Mutations in a minibinder against an ACT domain-containing protein

The target is an ACT domain-containing protein from unclassified Acidobacteriota.

Target sequence: MPVVPQLVVTAANRPGTLARVCETLAAGRVNITGLDCSGPQRQIRLLVNNTGRAERLLRKAGVRARVEEVLAVTLPDRPGSLARVARKLARAGININYGYATVPRGSRRATIVLGVGSPRRAARRAR

Starting binder: MSEEDRNAFKELSKGWVAKYQNSGVSRKEIEEMLEFRKEQAAKLPPGSIAAVFYEAQIEILEEILKR

Predicted structure:
Amino acid sequence: MPVVPQLVVTAANRPGTLARVCETLAAGRVNITGLDCSGPQRQIRLLVNNTGRAERLLRKAGVRARVEEVLAVTLPDRPGSLARVARKLARAGININYGYATVPRGSRRATIVLGVGSPRRAARRAR
Amino acid sequence: MSEEDRNAFKELSKGWVAKYQNSGVSRKEIEEMLEFRKEQAAKLPPGSIAAVFYEAQIEILEEILKR
Repeated sequence: MPVVPQLVVTAANRPGTLARVCETLAAGRVNITGLDCSGPQRQIRLLVNNTGRAERLLRKAGVRARVEEVLAVTLPDRPGSLARVARKLARAGININYGYATVPRGSRRATIVLGVGSPRRAARRAR
Repeated sequence: MSEEDRNAFKELSKGWVAKYQNSGVSRKEIEEMLEFRKEQAAKLPPGSIAAVFYEAQIEILEEILKR
């Protein structure tokens, strides 16, 4: 399973932070390819097309963010695709800390993003 | 969409969602998480794999709120 970088904005509970993040990245010509703002403590989690540039842009804009690694699995839109992934993770003994899906509007394909304790070890064990 | 897909992911996710209960997350916060996922699912094609992923989470959150 692919391991990818994800940005986490740590002061996301302040009003207007999501708008400022989106505007900052758009002005710097970085595309957001995945977004979740619904987990505990309301942290904003982002996948982008250029993580290093996004991190620098956010820092210059006064937005605190860190990079962490996550599992990102692109699923075909077919019966059994989600069950197959779930069984691979269960067999590997991988505990999920959080998860979200990222899709273009109207798309039937999805990338499932999973936060886990040791992403590189999890990806190796669940290949 | 396969019911097997939904059930398998629900089983895998039970530990993840149970952390919300055990971490002191309020009922109101759980309701907000539920509403957000309903909003995301509503934007997706019915029966798509991403919609099923969110529907599995919605079911777990609704079970928590019944307690």

All structures are computer models, and the binding effects are predicted from them rather than measured.

Candidate 1 makes D5E, W16L and F53S in the starting binder, and predicted binding is weaker. Originally, D5 in helix 1 hydrogen-bonds to the target backbone at G80, L82 and A83, W16 lies along target I96 to G99, and F53 in helix 3 fits among target L82, G99 to A101 and I112. Removing both aromatic rings plausibly costs nonpolar contact, but the variant cannot be placed reliably.

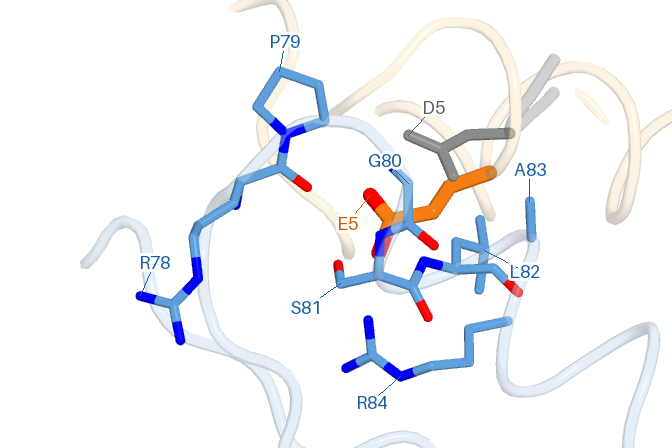
D5E overlaid on the earlier pose near target G80, L82 and A83, with the old side chain gray, the new one orange and target residues blue. Dashes in these pictures mark polar contacts in a single prediction; some don't hold up in repeat predictions, and the text doesn't count them.

Candidate 2, with D5I, F53Y and Y54I, is a poorer predicted binder than the start. Its placement is uncertain, but isoleucine can make neither the side-chain hydrogen bonds of D5 nor the one from Y54, in helix 3, to the backbone of target A101.

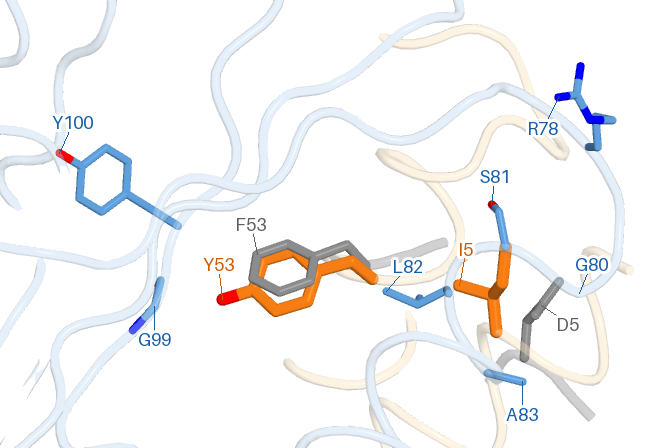
F53Y and D5I overlaid on the earlier pose, near target G80, L82, G99 and Y100.

In candidate 3, Y54F alone is predicted to weaken binding. The ring remains and only the hydroxyl goes, which suggests that the bond to target A101 matters, although no dependable model of the complex confirms this.

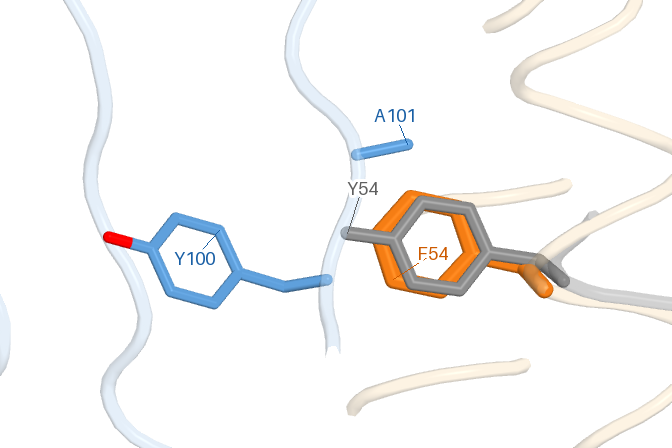
Y54F beside target Y100 and A101.

Candidate 4 pairs L12F with Y54S, and computed binding goes down. L12, in helix 1, nestles among target A86, L89, A90 and I96. Phenylalanine may crowd that site, while serine is probably too short to reach target A101; the binding geometry is unresolved.

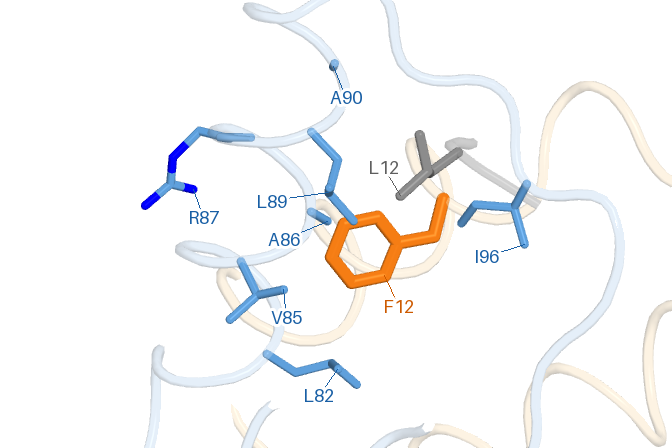
L12F overlaid on the earlier pose among target A86, L89, A90 and I96.

Candidate 5 carries only D5H, which is predicted to diminish binding. No reliable arrangement emerges. A small carboxylate suits backbone amides at the start of a helix, as around target L82 and A83, and histidine is probably a poor substitute.

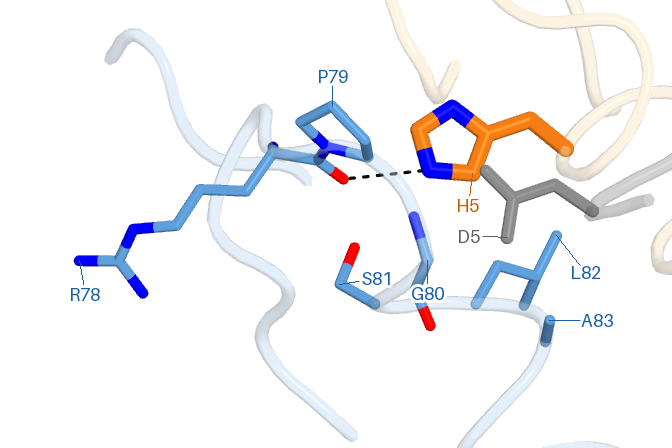
D5H beside target R78 to A83.

With A8N and A50P, candidate 6 has weaker predicted binding, so the start remains the current lead. A8 in helix 1 rests against target A83, and A50 in helix 3 grazes target A101, V103 and A110. Added polarity or a proline-constrained backbone could be responsible, but the uncertain placement leaves this open.

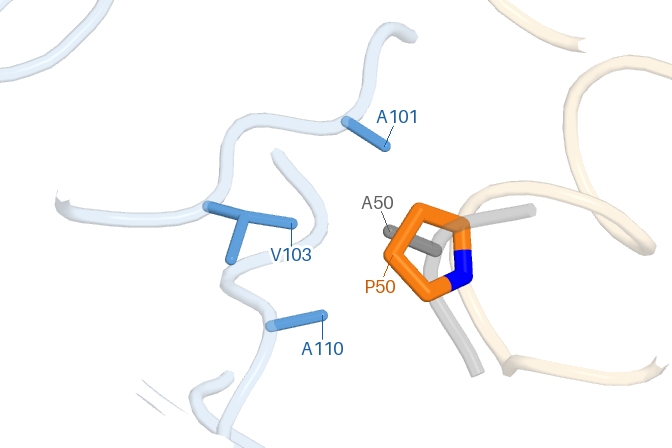
A50P near target A101, V103 and A110.

Candidate 7 combines M1S and I49V, and predicted binding is far stronger. In helix 3, V49 keeps the hydrogen bond from its backbone to target D77, but leans on target D77 and R78 where isoleucine met L75 and L82. The terminal S1 brushes target P79 and G80, whereas methionine had no stable partner. In helix 2, M33 gains contact with target G39 and P40 and R37 forms a salt bridge with target D36, while binder loop residue L44 leaves target V103. The binder may be settling differently as a whole, though neither mutation can be credited alone. Both are carried forward.

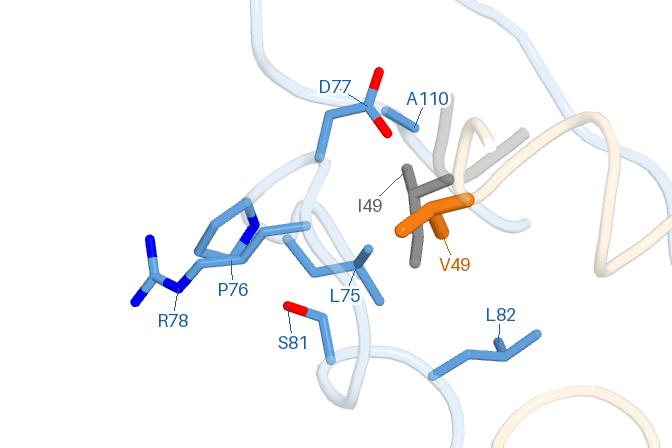
I49V among target L75, D77, R78 and L82.

Candidate 8 adds S2T, K19M and R37K, which together are predicted to strengthen binding. In helix 1, T2 stays marginal at target P79, while M19 makes fuller contact with target N97 than lysine did. K37 gives up the salt bridge to target D36, still bonds to S38 and reaches the G99 backbone. Binder W16 gains a bond to the target I96 backbone. These gains may outweigh the contacts lost by binder E29 and Q57, and this candidate becomes the current lead.

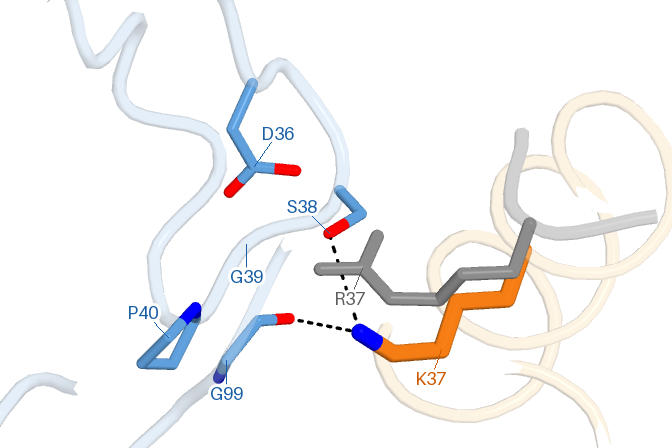
R37K near target D36, S38 and G99.

Computed binding goes down with Q57N in candidate 9. Either side chain at this helix 3 position only skims target G99, so the contacts do not explain the decline.

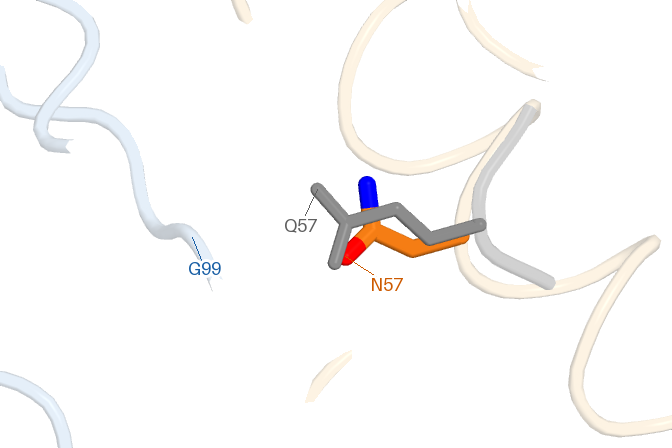
Q57N beside target G99.

Candidate 10, D5F, is a much poorer predicted binder. The ring lies against target L82, A83 and A86 but forfeits the aspartate's hydrogen bonds. Binder E4 and A8 also lose contact with target A83, and binder F9 with target L82. New nonpolar contacts apparently cannot replace this polar anchor.

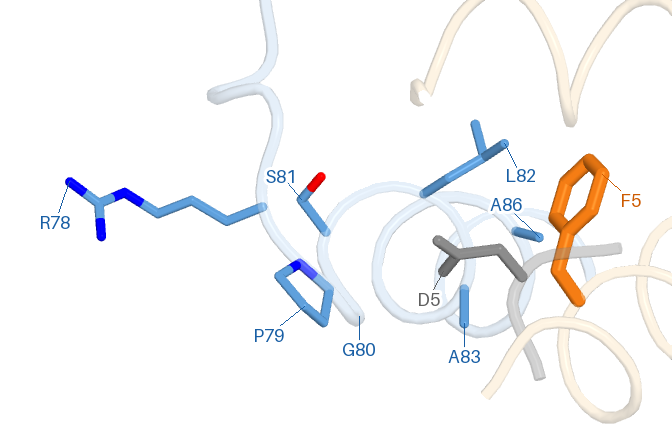
D5F near target G80, L82, A83 and A86.

In candidate 11, A50R is predicted to weaken binding. Arginine reaches well beyond alanine, contacting target A101, P104 and A110 and bonding to the T102 backbone. Among several shifts elsewhere, however, binder D5 loses its bond to target L82 and binder E4 its contact with target A83. Accommodating the long side chain may disturb helix 1.

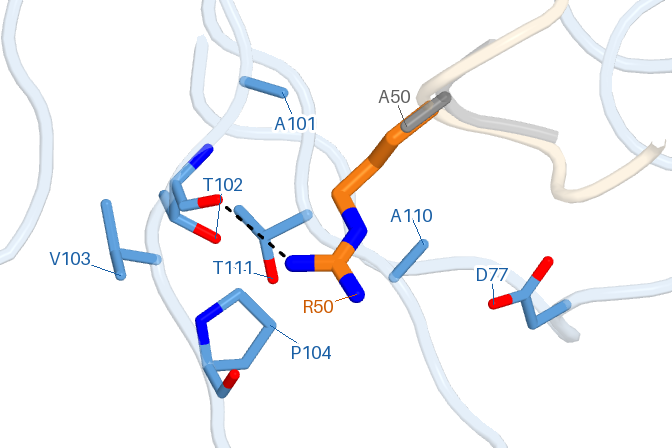
A50R among target A101, T102, P104 and A110.

Candidate 12 introduces V49H, and computed binding falls sharply. In the current lead, valine sits against target L75, D77 and R78. A larger, polar ring may not fit there, though the variant has no trustworthy placement to show it.

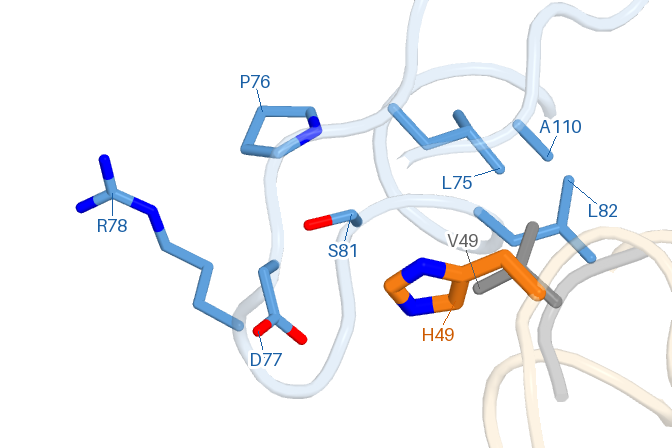
V49H near target L75, D77 and R78.

Predicted binding is far weaker for candidate 13, with D5E, F36N and F53E. The complex is unresolved, but the mutations lengthen the aspartate anchor, remove a helix 2 ring from target C37 and S38, and direct a charge toward target L82, I112 and L114. Any of these could contribute.

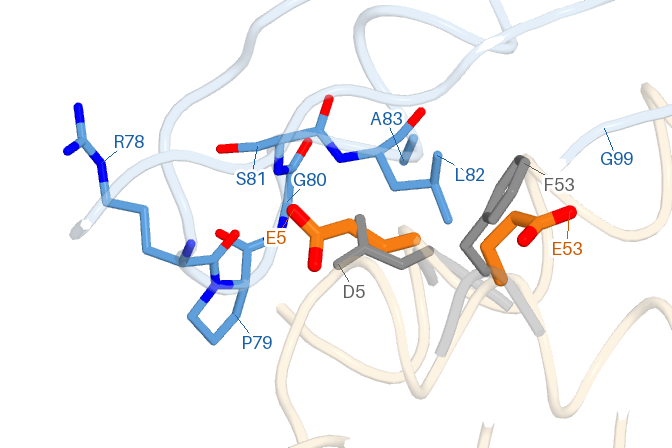
F53E and D5E overlaid on the earlier pose, near target G80, L82, A83 and G99.

Candidate 14 combines D5T, S48K and F53M, which are predicted to diminish binding greatly. T5 bonds to the target backbone at P79 instead of G80, L82 and A83, and M53 lacks the ring's contacts with target L82 and L114. The salt bridge from binder E4 to target R87 also disappears. Closer contact between loop residue K48 and target D77 seems not to compensate.

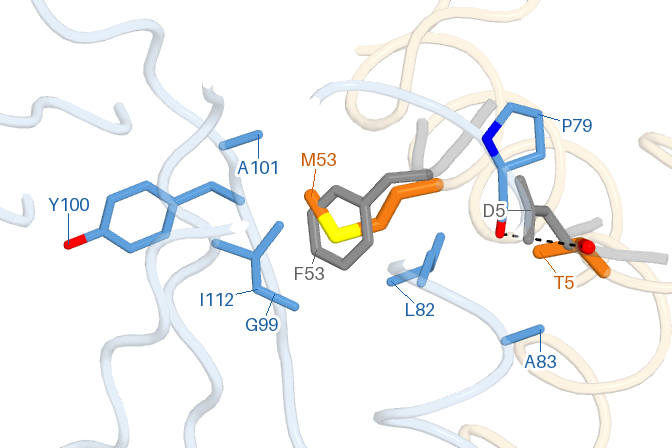
F53M and D5T with target P79, L82, Y100 and I112.

E4R and F53H make candidate 15 a far poorer predicted binder. Arginine would put like charges together where E4, in helix 1, paired with target R87, and histidine brings polarity into the largely nonpolar site of F53. Both explanations are inferences, since the binder's position is uncertain.

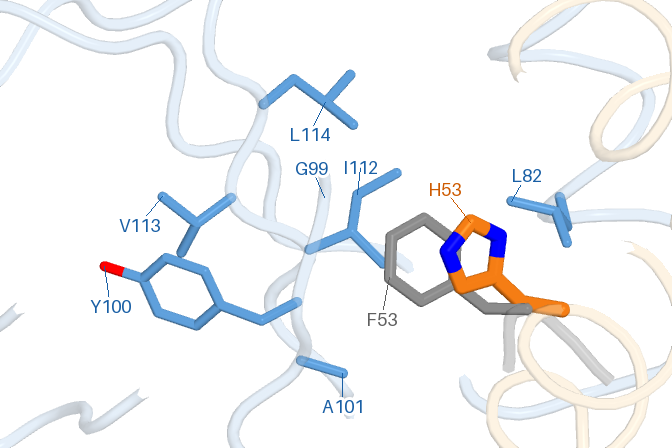
F53H overlaid on the earlier pose among target L82, Y100, I112 and L114.

Candidate 16 carries M19Y, E32I and K37Q, and computed binding drops steeply. Y19 extends from target N97 to P40 and Y98 and bonds to target R45. In helix 2, however, I32 loses the salt bridge to target R42, and Q37 keeps a bond to target S38 but not G99. Losing these charged side chains may cost more than tyrosine adds.

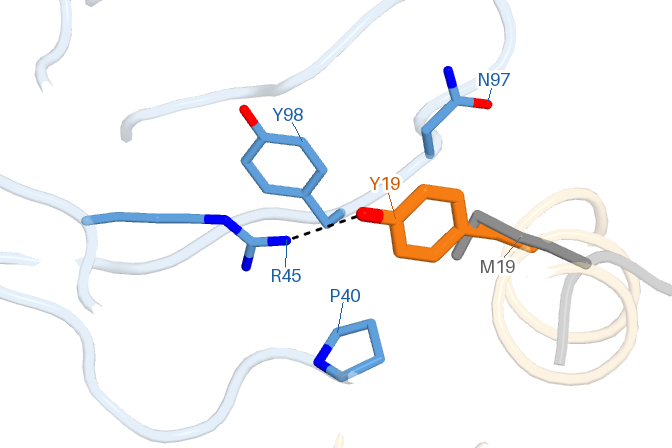
M19Y near target P40, R45, N97 and Y98, with the old binder overlaid on the new pose.

In candidate 17, F36I is predicted to boost binding. Isoleucine touches target C37 and S38, as phenylalanine did, while binder K37 and Q57 gain bonds to the target backbone at S38 and G99, respectively. The smaller side chain may let these neighbors approach more closely. This candidate becomes the current lead.

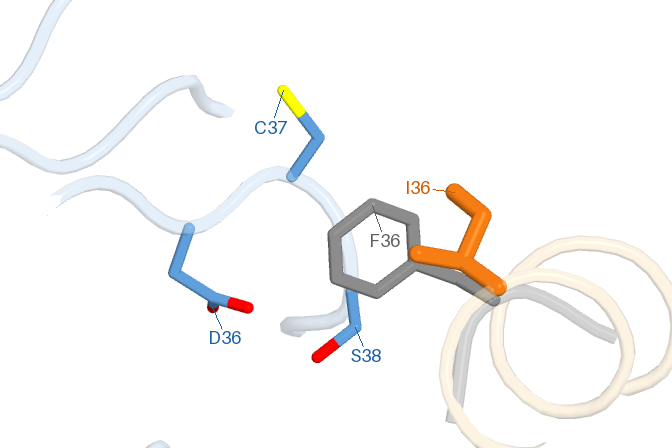
F36I beside target D36, C37 and S38.

Candidate 18 makes F9M and Y20L in helix 1, and predicted binding is weaker. M9 retains contact with target L82 but not L114. L20 loses both the tyrosine's contact with target P40 and its bond to the N97 backbone. Binder L12 and W16 also shed contacts, suggesting that one or both replaced rings help seat the helix.

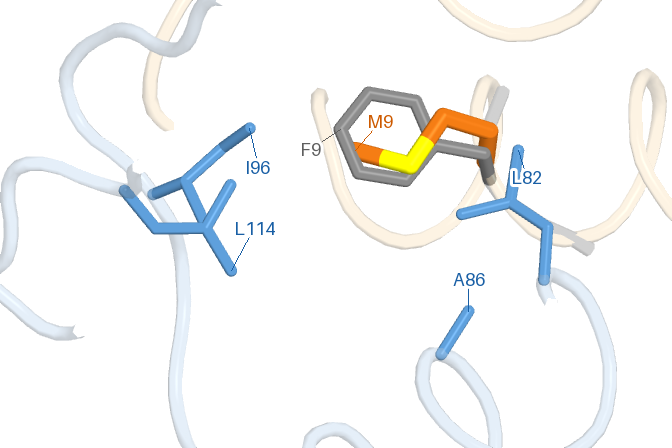
F9M among target L82, A86, I96 and L114.

Candidate 19, with V52M and Y54L in helix 3, is predicted to weaken binding greatly. M52 engages target L82 more fully than valine, but L54 abandons target Y100 and A101, including the backbone bond. Binder D5 and Y20 lose bonds too. This agrees with Y54F in pointing to a need for tyrosine, although V52M may share responsibility.

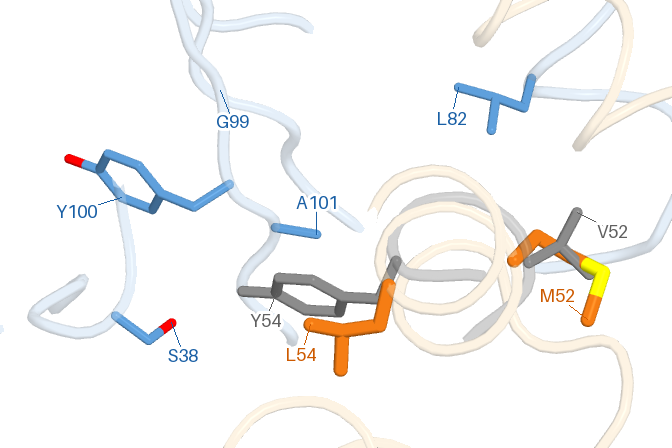
Y54L and V52M near target L82, Y100 and A101.

The best design overall is candidate 17, which carries M1S, S2T, K19M, F36I, R37K and I49V. Its predicted binding is far stronger than that of the start, and its interface is modelled with confidence.

Final binder: STEEDRNAFKELSKGWVAMYQNSGVSRKEIEEMLEIKKEQAAKLPPGSVAAVFYEAQIEILEEILKR

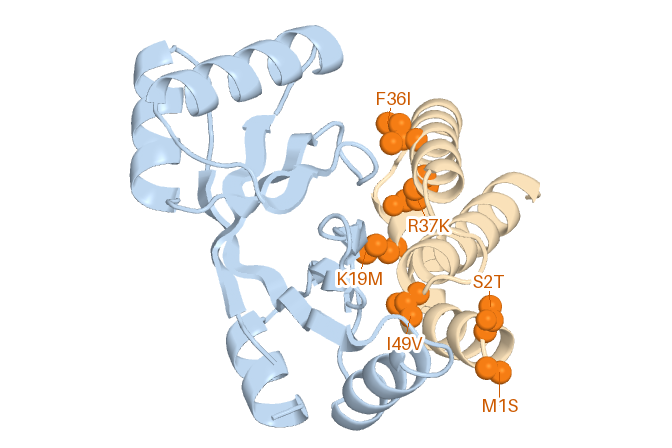
The final complex, with the target pale blue, the binder pale orange and side chains that differ from the start as orange spheres.

The predictions favor a binder that combines nonpolar contact with hydrogen bonds to the target's exposed backbone. The clearest preferences are aspartate at binder position 5, for target G80, L82 and A83, and tyrosine at 54, for target A101. Binder F9, L12, W16 and F53 cover the surface around target L82, I96 and L114, and appear to need their hydrophobic bulk, although they are changed only in combinations. Compact, branched side chains are favored at 36 and, less directly, at 49. Around these, the best model places binder E4 and E32 opposite target arginines, M19 and Y20 at target N97, and K37 between target S38 and G99.

The predictions disfavor replacing binder D5 or Y54, putting histidine at 49 or arginine at 50, and shortening Q57. Combinations that put polar residues at 53 or remove the acidic residues' salt bridges also fare poorly. Extra contacts bring no predicted benefit in the candidates that disrupt the backbone bonds made by D5 or Y54.